# Designing a minibinder for an EthD family reductase

Target, an EthD family reductase: MIRRVSFIRRKDGITRDEFEAIWTGEHAAIVRQVPGIRGIRFSMIDHLAPADIGWDGVGETWFDTIADADRAFATEPFASRLAVNRPQFIGHAHSCYIVERDPVPPSALANLEEKK

Starting binder: GVRFLLDVLSGDDRDDFRAFRRLIRRYFRRNPDADDLSYDELYRLFKRVNPGVSSADFLDFLSRLVGAYARRLRMDPEDVPWADFVRFLAA

Nothing here is measured in the lab: every structure and every effect on binding is a model's prediction.

## Design 1

Q: Binder Leu59 rests against target Glu26 and Val84, and binder Leu62 against the same valine. Does binding survive Leu59→Phe and Leu62→Arg intact?

A: No, it is predicted to weaken greatly. No reliable complex emerges. Placing a charge against the nonpolar valine may be costly, but this design cannot separate the two replacements.

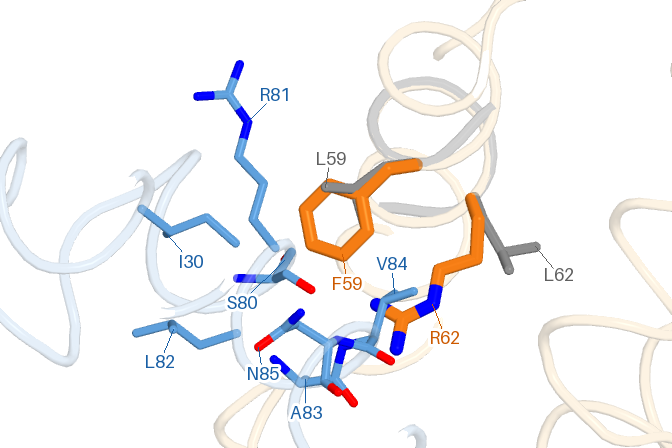
Leu59→Phe and Leu62→Arg overlaid on the parent pose near target Ile30 and Val84, with old side chains gray, new ones orange and target residues blue. These views use one predicted model apiece and draw its polar contacts as dashes; the description keeps to bonds found in a majority of the models.

## Design 2

Q: Binder Tyr39 lies against target Val84 and Gln88. True or false: relative to the parent sequence, Tyr39→Lys would favor binding.

A: False; it is expected to disfavor binding strongly. The model cannot place the binder with confidence. A slender, charged lysine probably substitutes poorly for the broad aromatic ring.

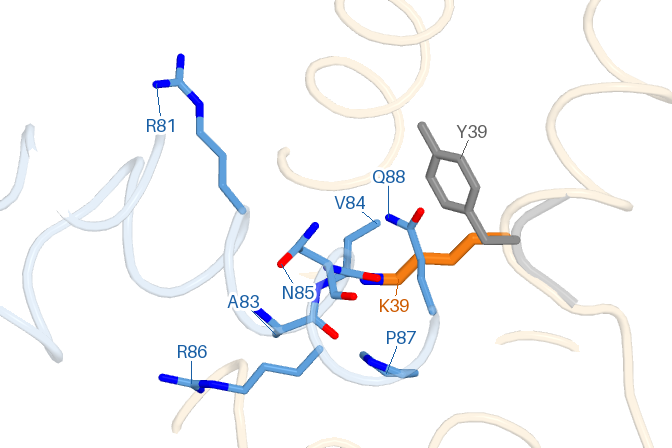
Tyr39→Lys overlaid on the parent pose near target Val84 and Gln88.

## Design 3

Q: On binder helix 4, Ser55 grazes target Glu26, while Val66 sits against target Val84. If Ser55→Arg and Val66→Ala were the only differences, would binding remain the same?

A: No, predicted binding increases, and both replacements enter the parent sequence. Arg55 forms a salt bridge with target Glu26 and a hydrogen bond to target Gln88. Ala66 hardly reaches the valine, while binder Trp82 gains contact with target Pro87. Arginine's reach and charge plausibly help, though neither replacement is tested alone.

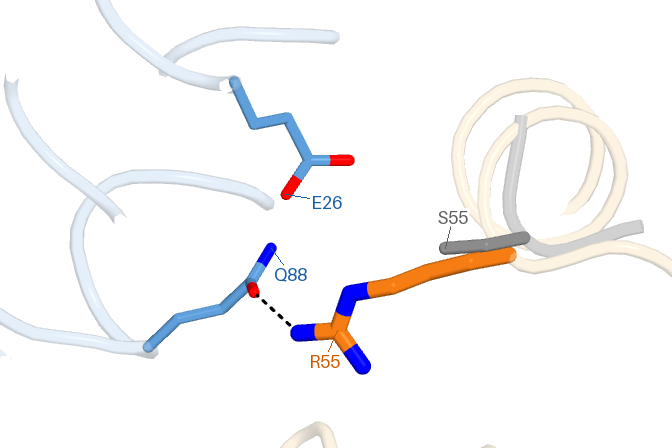
Ser55→Arg with target Glu26 and Gln88.

## Design 4

Q: Binder Leu59, on helix 4, touches target Glu26 and Val84. Would Leu59→Phe alone help or hurt the interaction?

A: Help, the model predicts, and Phe59 is carried forward. The ring nestles among target Ile30, Arg81, Val84 and Asn85. This fuller fit seems to outweigh two losses: binder Asp60's salt bridge with target Arg81, and binder Ser63's contact with target Ser80. Suspicion for design 1 now falls on Leu62→Arg, although the parent sequence there is different.

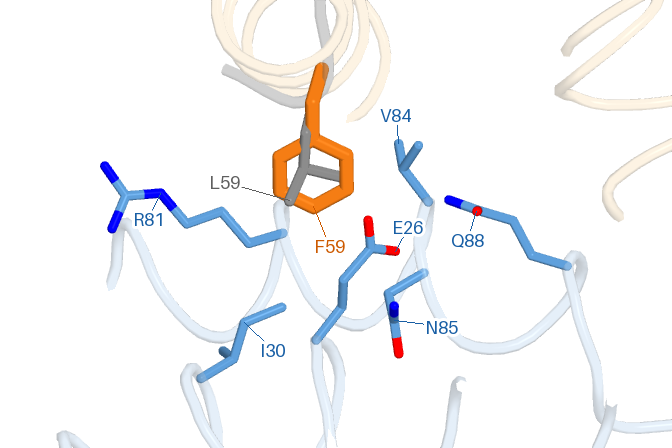
Leu59→Phe with target Ile30, Arg81, Val84 and Asn85.

## Design 5

Q: Binder Ala66 only brushes target Val84. Does binding survive Ala66→Tyr intact?

A: No, it weakens in the model. Tyr66 reaches target Ala83 and Val84, and binder Asp60 regains its salt bridge, but binder Leu62 loses contact with target Val84. The rigid ring may win its own contacts at a neighbor's expense.

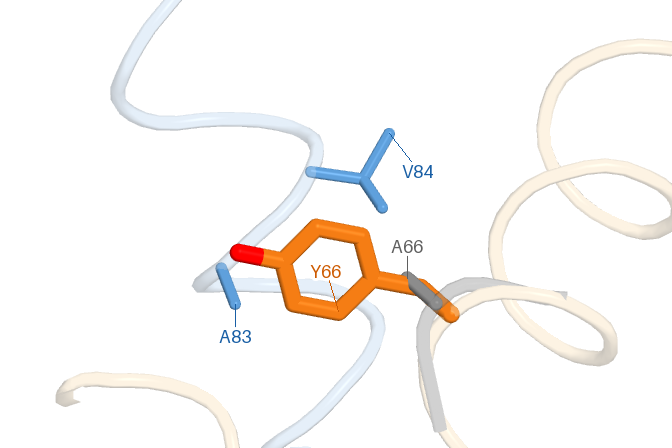
Ala66→Tyr with target Ala83 and Val84.

## Design 6

Q: Binder Phe59 sits among target Ile30, Arg81, Val84 and Asn85, and binder Gly67 skims target Ser80. True or false: Phe59→Tyr with Gly67→Asp would favor binding.

A: False; the pair is predicted to disfavor binding heavily. No dependable arrangement is found. Either the added hydroxyl or the new carboxylate could be hard to accommodate so close to the target.

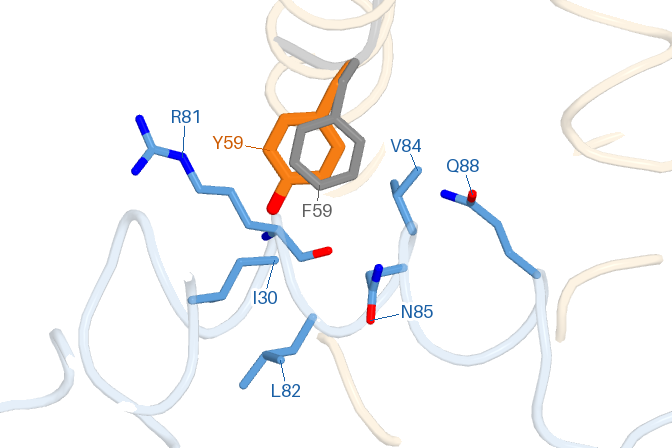
Phe59→Tyr overlaid on the parent pose near target Ile30, Arg81 and Asn85.

## Design 7

Q: Binder Ser63, on helix 4, lies against target Arg81. If Ser63→Arg were the only difference from the parent sequence, would binding remain the same?

A: No, computed binding drops sharply. The binder's placement becomes uncertain. Arginine is probably too large here, and it brings a positive charge next to another.

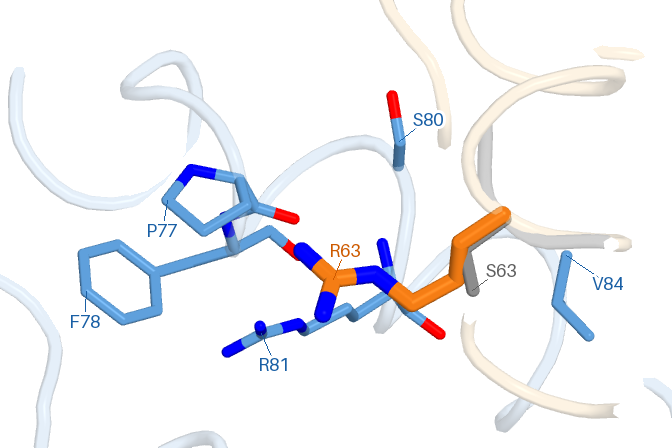
Ser63→Arg overlaid on the parent pose near target Ser80 and Arg81.

## Design 8

Q: Binder Asp60 makes only glancing contact with target Arg81. Would Asp60→Trp help or hurt the interaction?

A: Hurt, and badly, according to the prediction. There is no trustworthy structure to show why. Losing a negative charge near the arginine may matter, as may tryptophan's bulk.

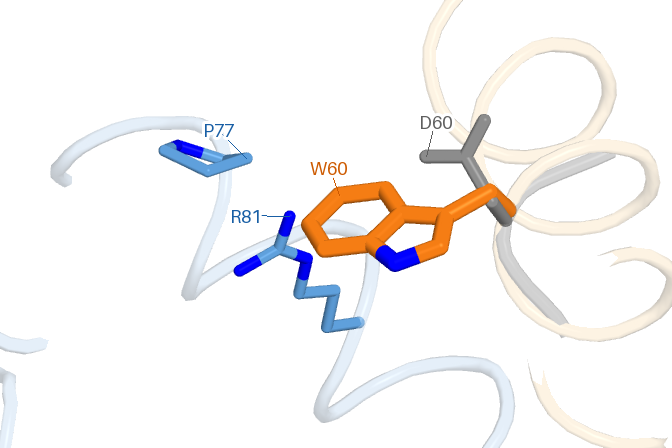
Asp60→Trp overlaid on the parent pose near the target's Pro77 and Arg81.

## Design 9

Q: Binder Tyr39 meets target Val84 and Gln88, while Glu78, in a binder loop, lightly touches target Arg4, Ala83 and Arg86. Does binding survive Tyr39→Lys and Glu78→Ile intact?

A: No, it is expected to weaken severely. Lys39 keeps both of tyrosine's partners, adding a salt bridge with target Glu26 and a backbone hydrogen bond to target Gln88. Ile78 meets target Leu82 and Arg86, and binder Asp60, Ser63 and Trp82 also gain contacts.

However, binder Arg55 loses its hydrogen bond to target Gln88, and binder Phe59 loses target Ile30 and Arg81. The additions apparently cannot make up for that disturbance, though the result belongs to both replacements together.

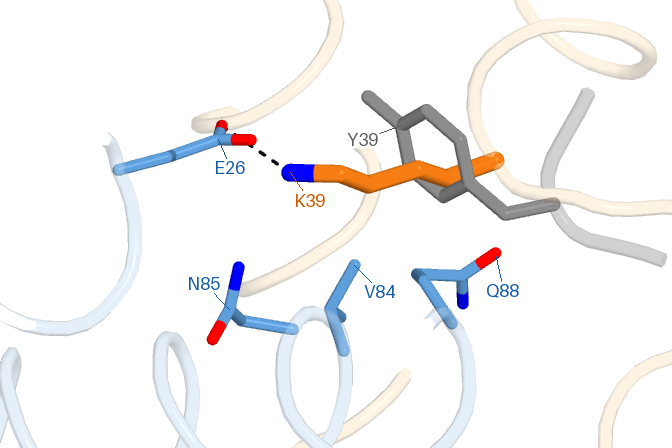
Tyr39→Lys with target Glu26, Val84 and Gln88.

## Design 10

Q: Binder Arg55 pairs with target Glu26 and hydrogen-bonds to target Gln88. True or false: Arg55→Phe would favor binding.

A: False; modelled binding is far weaker. No convincing complex is predicted. Phenylalanine has neither a charge nor a side-chain hydrogen-bond donor, which likely leaves these polar target residues poorly matched.

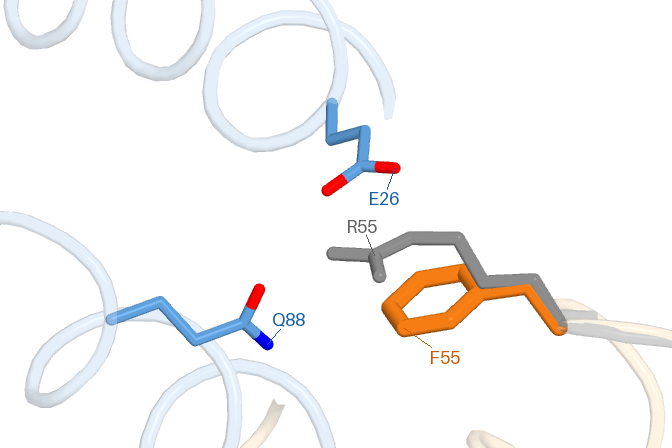
Arg55→Phe overlaid on the parent pose near target Glu26 and Gln88.

## Design 11

Q: Binder Phe59 contacts target Ile30, Arg81, Val84 and Asn85, and Trp82, on binder helix 5, leans on target Val84 and Pro87. If Phe59→Lys and Trp82→Ile were the only differences, would binding remain the same?

A: No, it is predicted to fall steeply. How the chains would meet is unclear. Removing both rings probably strips nonpolar cover from target Val84, but each replacement's share is unknown.

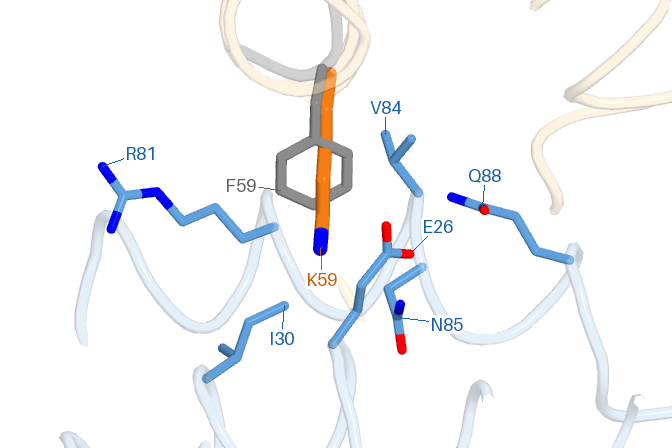
Phe59→Lys overlaid on the parent pose near target Ile30, Arg81 and Val84.

## Design 12

Q: The ring of binder Phe59 lies between target Ile30, Arg81, Val84 and Asn85. Would Phe59→Tyr alone help or hurt the interaction?

A: Hurt, by a wide predicted margin. The bound geometry is unreliable. The only addition is a hydroxyl, so the site may lack room or a hydrogen-bond partner for it. This replacement could account for design 6, leaving the effect of Gly67→Asp unknown.

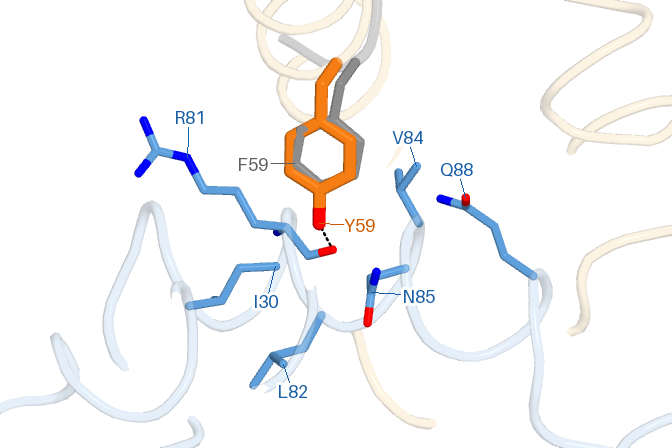
Phe59→Tyr with target Ile30, Arg81, Leu82 and Asn85.

## Design 13

Q: Binder Phe59 occupies the site by target Ile30 and Val84, and the binder's loop residue Pro77 rests on target Ala79 and Ser80. Does binding survive Phe59→Arg and Pro77→Thr intact?

A: No, the model expects a large loss. It offers no credible docking. A positive charge may be unwelcome beside target Ile30 and Arg81, and threonine may loosen the loop; the effects cannot be separated.

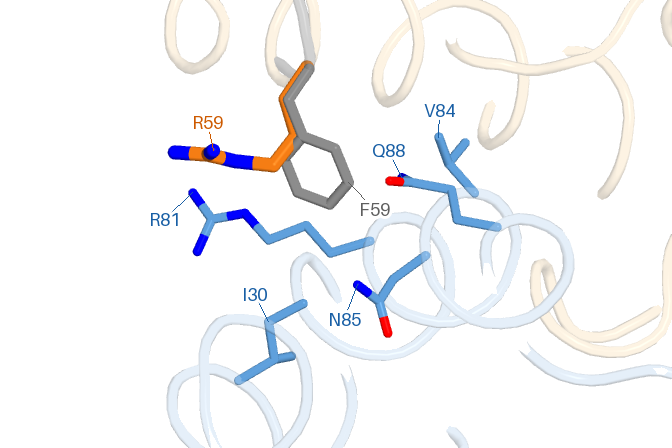
Phe59→Arg overlaid on the parent pose near target Ile30, Arg81 and Val84.

## Design 14

Q: Binder Pro77 touches target Ala79 and Ser80. True or false: relative to the parent sequence, Pro77→Met would favor binding.

A: False; it strongly disfavors predicted binding. Met77 touches target Ala79 and Ala83, binder Gly67 gains a backbone hydrogen bond to target Ser80, and binder Glu78 forms a salt bridge with target Arg86. These contacts do not explain the loss. Perhaps proline's restricted backbone keeps the loop in shape.

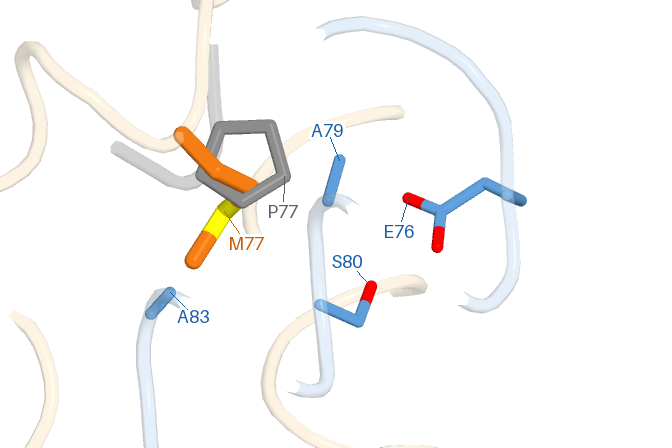
Pro77→Met with target Ala79, Ser80 and Ala83.

## Design 15

Q: Binder Phe59 spans target Ile30, Arg81, Val84 and Asn85. If Phe59→Val were the only difference, would binding remain the same?

A: No, computed binding decreases greatly. The model settles on no clear complex. Valine is nonpolar but probably too short to fill the site, and its branching suits a helix less well.

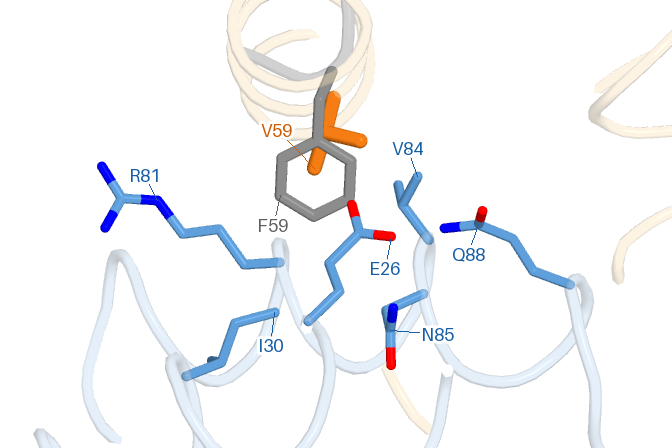
Phe59→Val with target Ile30, Arg81, Val84 and Asn85.

## Design 16

Q: Binder Ser63 sits against target Arg81. Would Ser63→Tyr help or hurt the interaction?

A: Hurt, with a large predicted loss. The contacts cannot be read reliably. Since neutral tyrosine and charged arginine both fare poorly, limited space is the simplest inference.

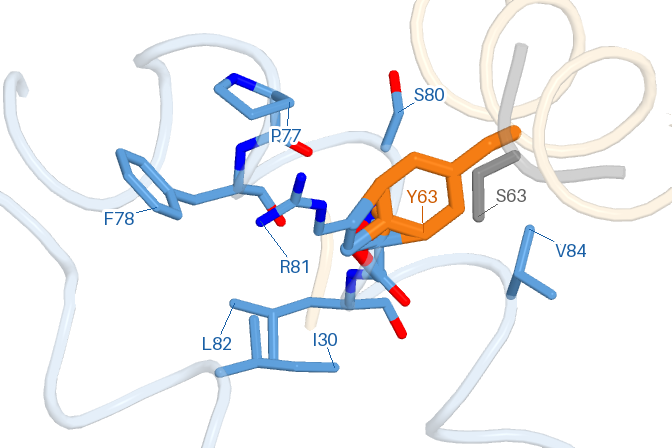
Ser63→Tyr with target Ser80, Arg81 and Val84.

## Design 17

Q: Binder Ala66 scarcely reaches target Val84. Does binding survive Ala66→Met intact?

A: Yes, and it is predicted to improve, so Met66 is kept. It lies across target Ser80, Ala83 and Val84, and binder Gly67 gains a backbone hydrogen bond to target Ser80, although binder Arg55 loses its salt bridge with target Glu26. Flexible methionine seems to follow this surface without displacing binder Leu62, unlike tyrosine.

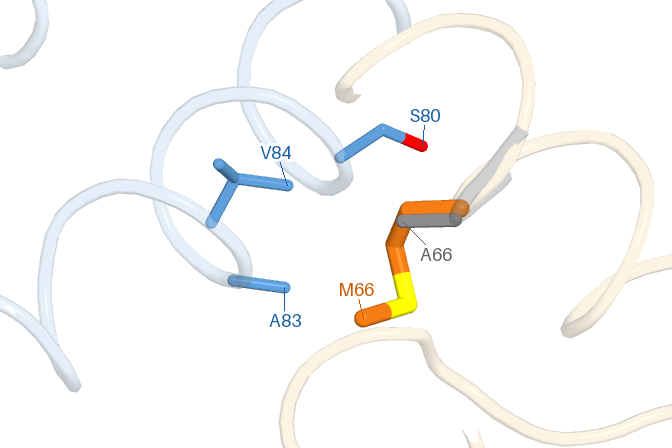
Ala66→Met with target Ser80, Ala83 and Val84.

## What this target wants from a binder

The best design carries Ser55→Arg, Leu59→Phe and Val66→Met, and is predicted to bind far better than the starting binder.

Final binder: GVRFLLDVLSGDDRDDFRAFRRLIRRYFRRNPDADDLSYDELYRLFKRVNPGVSRADFFDFLSRLMGAYARRLRMDPEDVPWADFVRFLAA

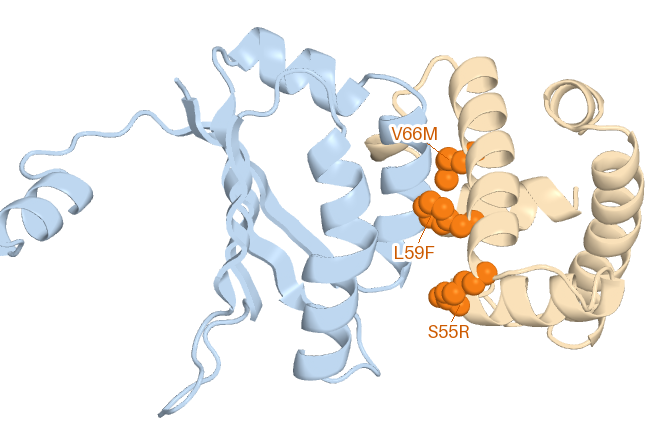
The final complex, with the target pale blue, the binder pale orange and side chains that differ from the start as orange spheres.

The predictions favor surrounding target Val84 with nonpolar surface, supplied by binder Tyr39, Phe59, Leu62, Met66 and Trp82. Binder position 59 prefers a plain aromatic ring: phenylalanine beats leucine, while valine and tyrosine do far worse. Position 66 prefers a long, flexible, nonpolar side chain to either alanine or tyrosine.

Around this core, the predictions favor tyrosine over lysine at binder position 39, and arginine over phenylalanine at 55, where the hydrogen bond to target Gln88 persists in the final design. They also support keeping the binder's acidic Asp60, small Ser63 and rigid Pro77, with Gly67 lying close to target Ser80.

The changes to avoid are bulk at binder positions 60 and 63 and, less certainly, positive charge at 59 or 62, which is tried only alongside other replacements. Extra contacts alone are a poor guide here, since several designs gain salt bridges and still lose predicted binding.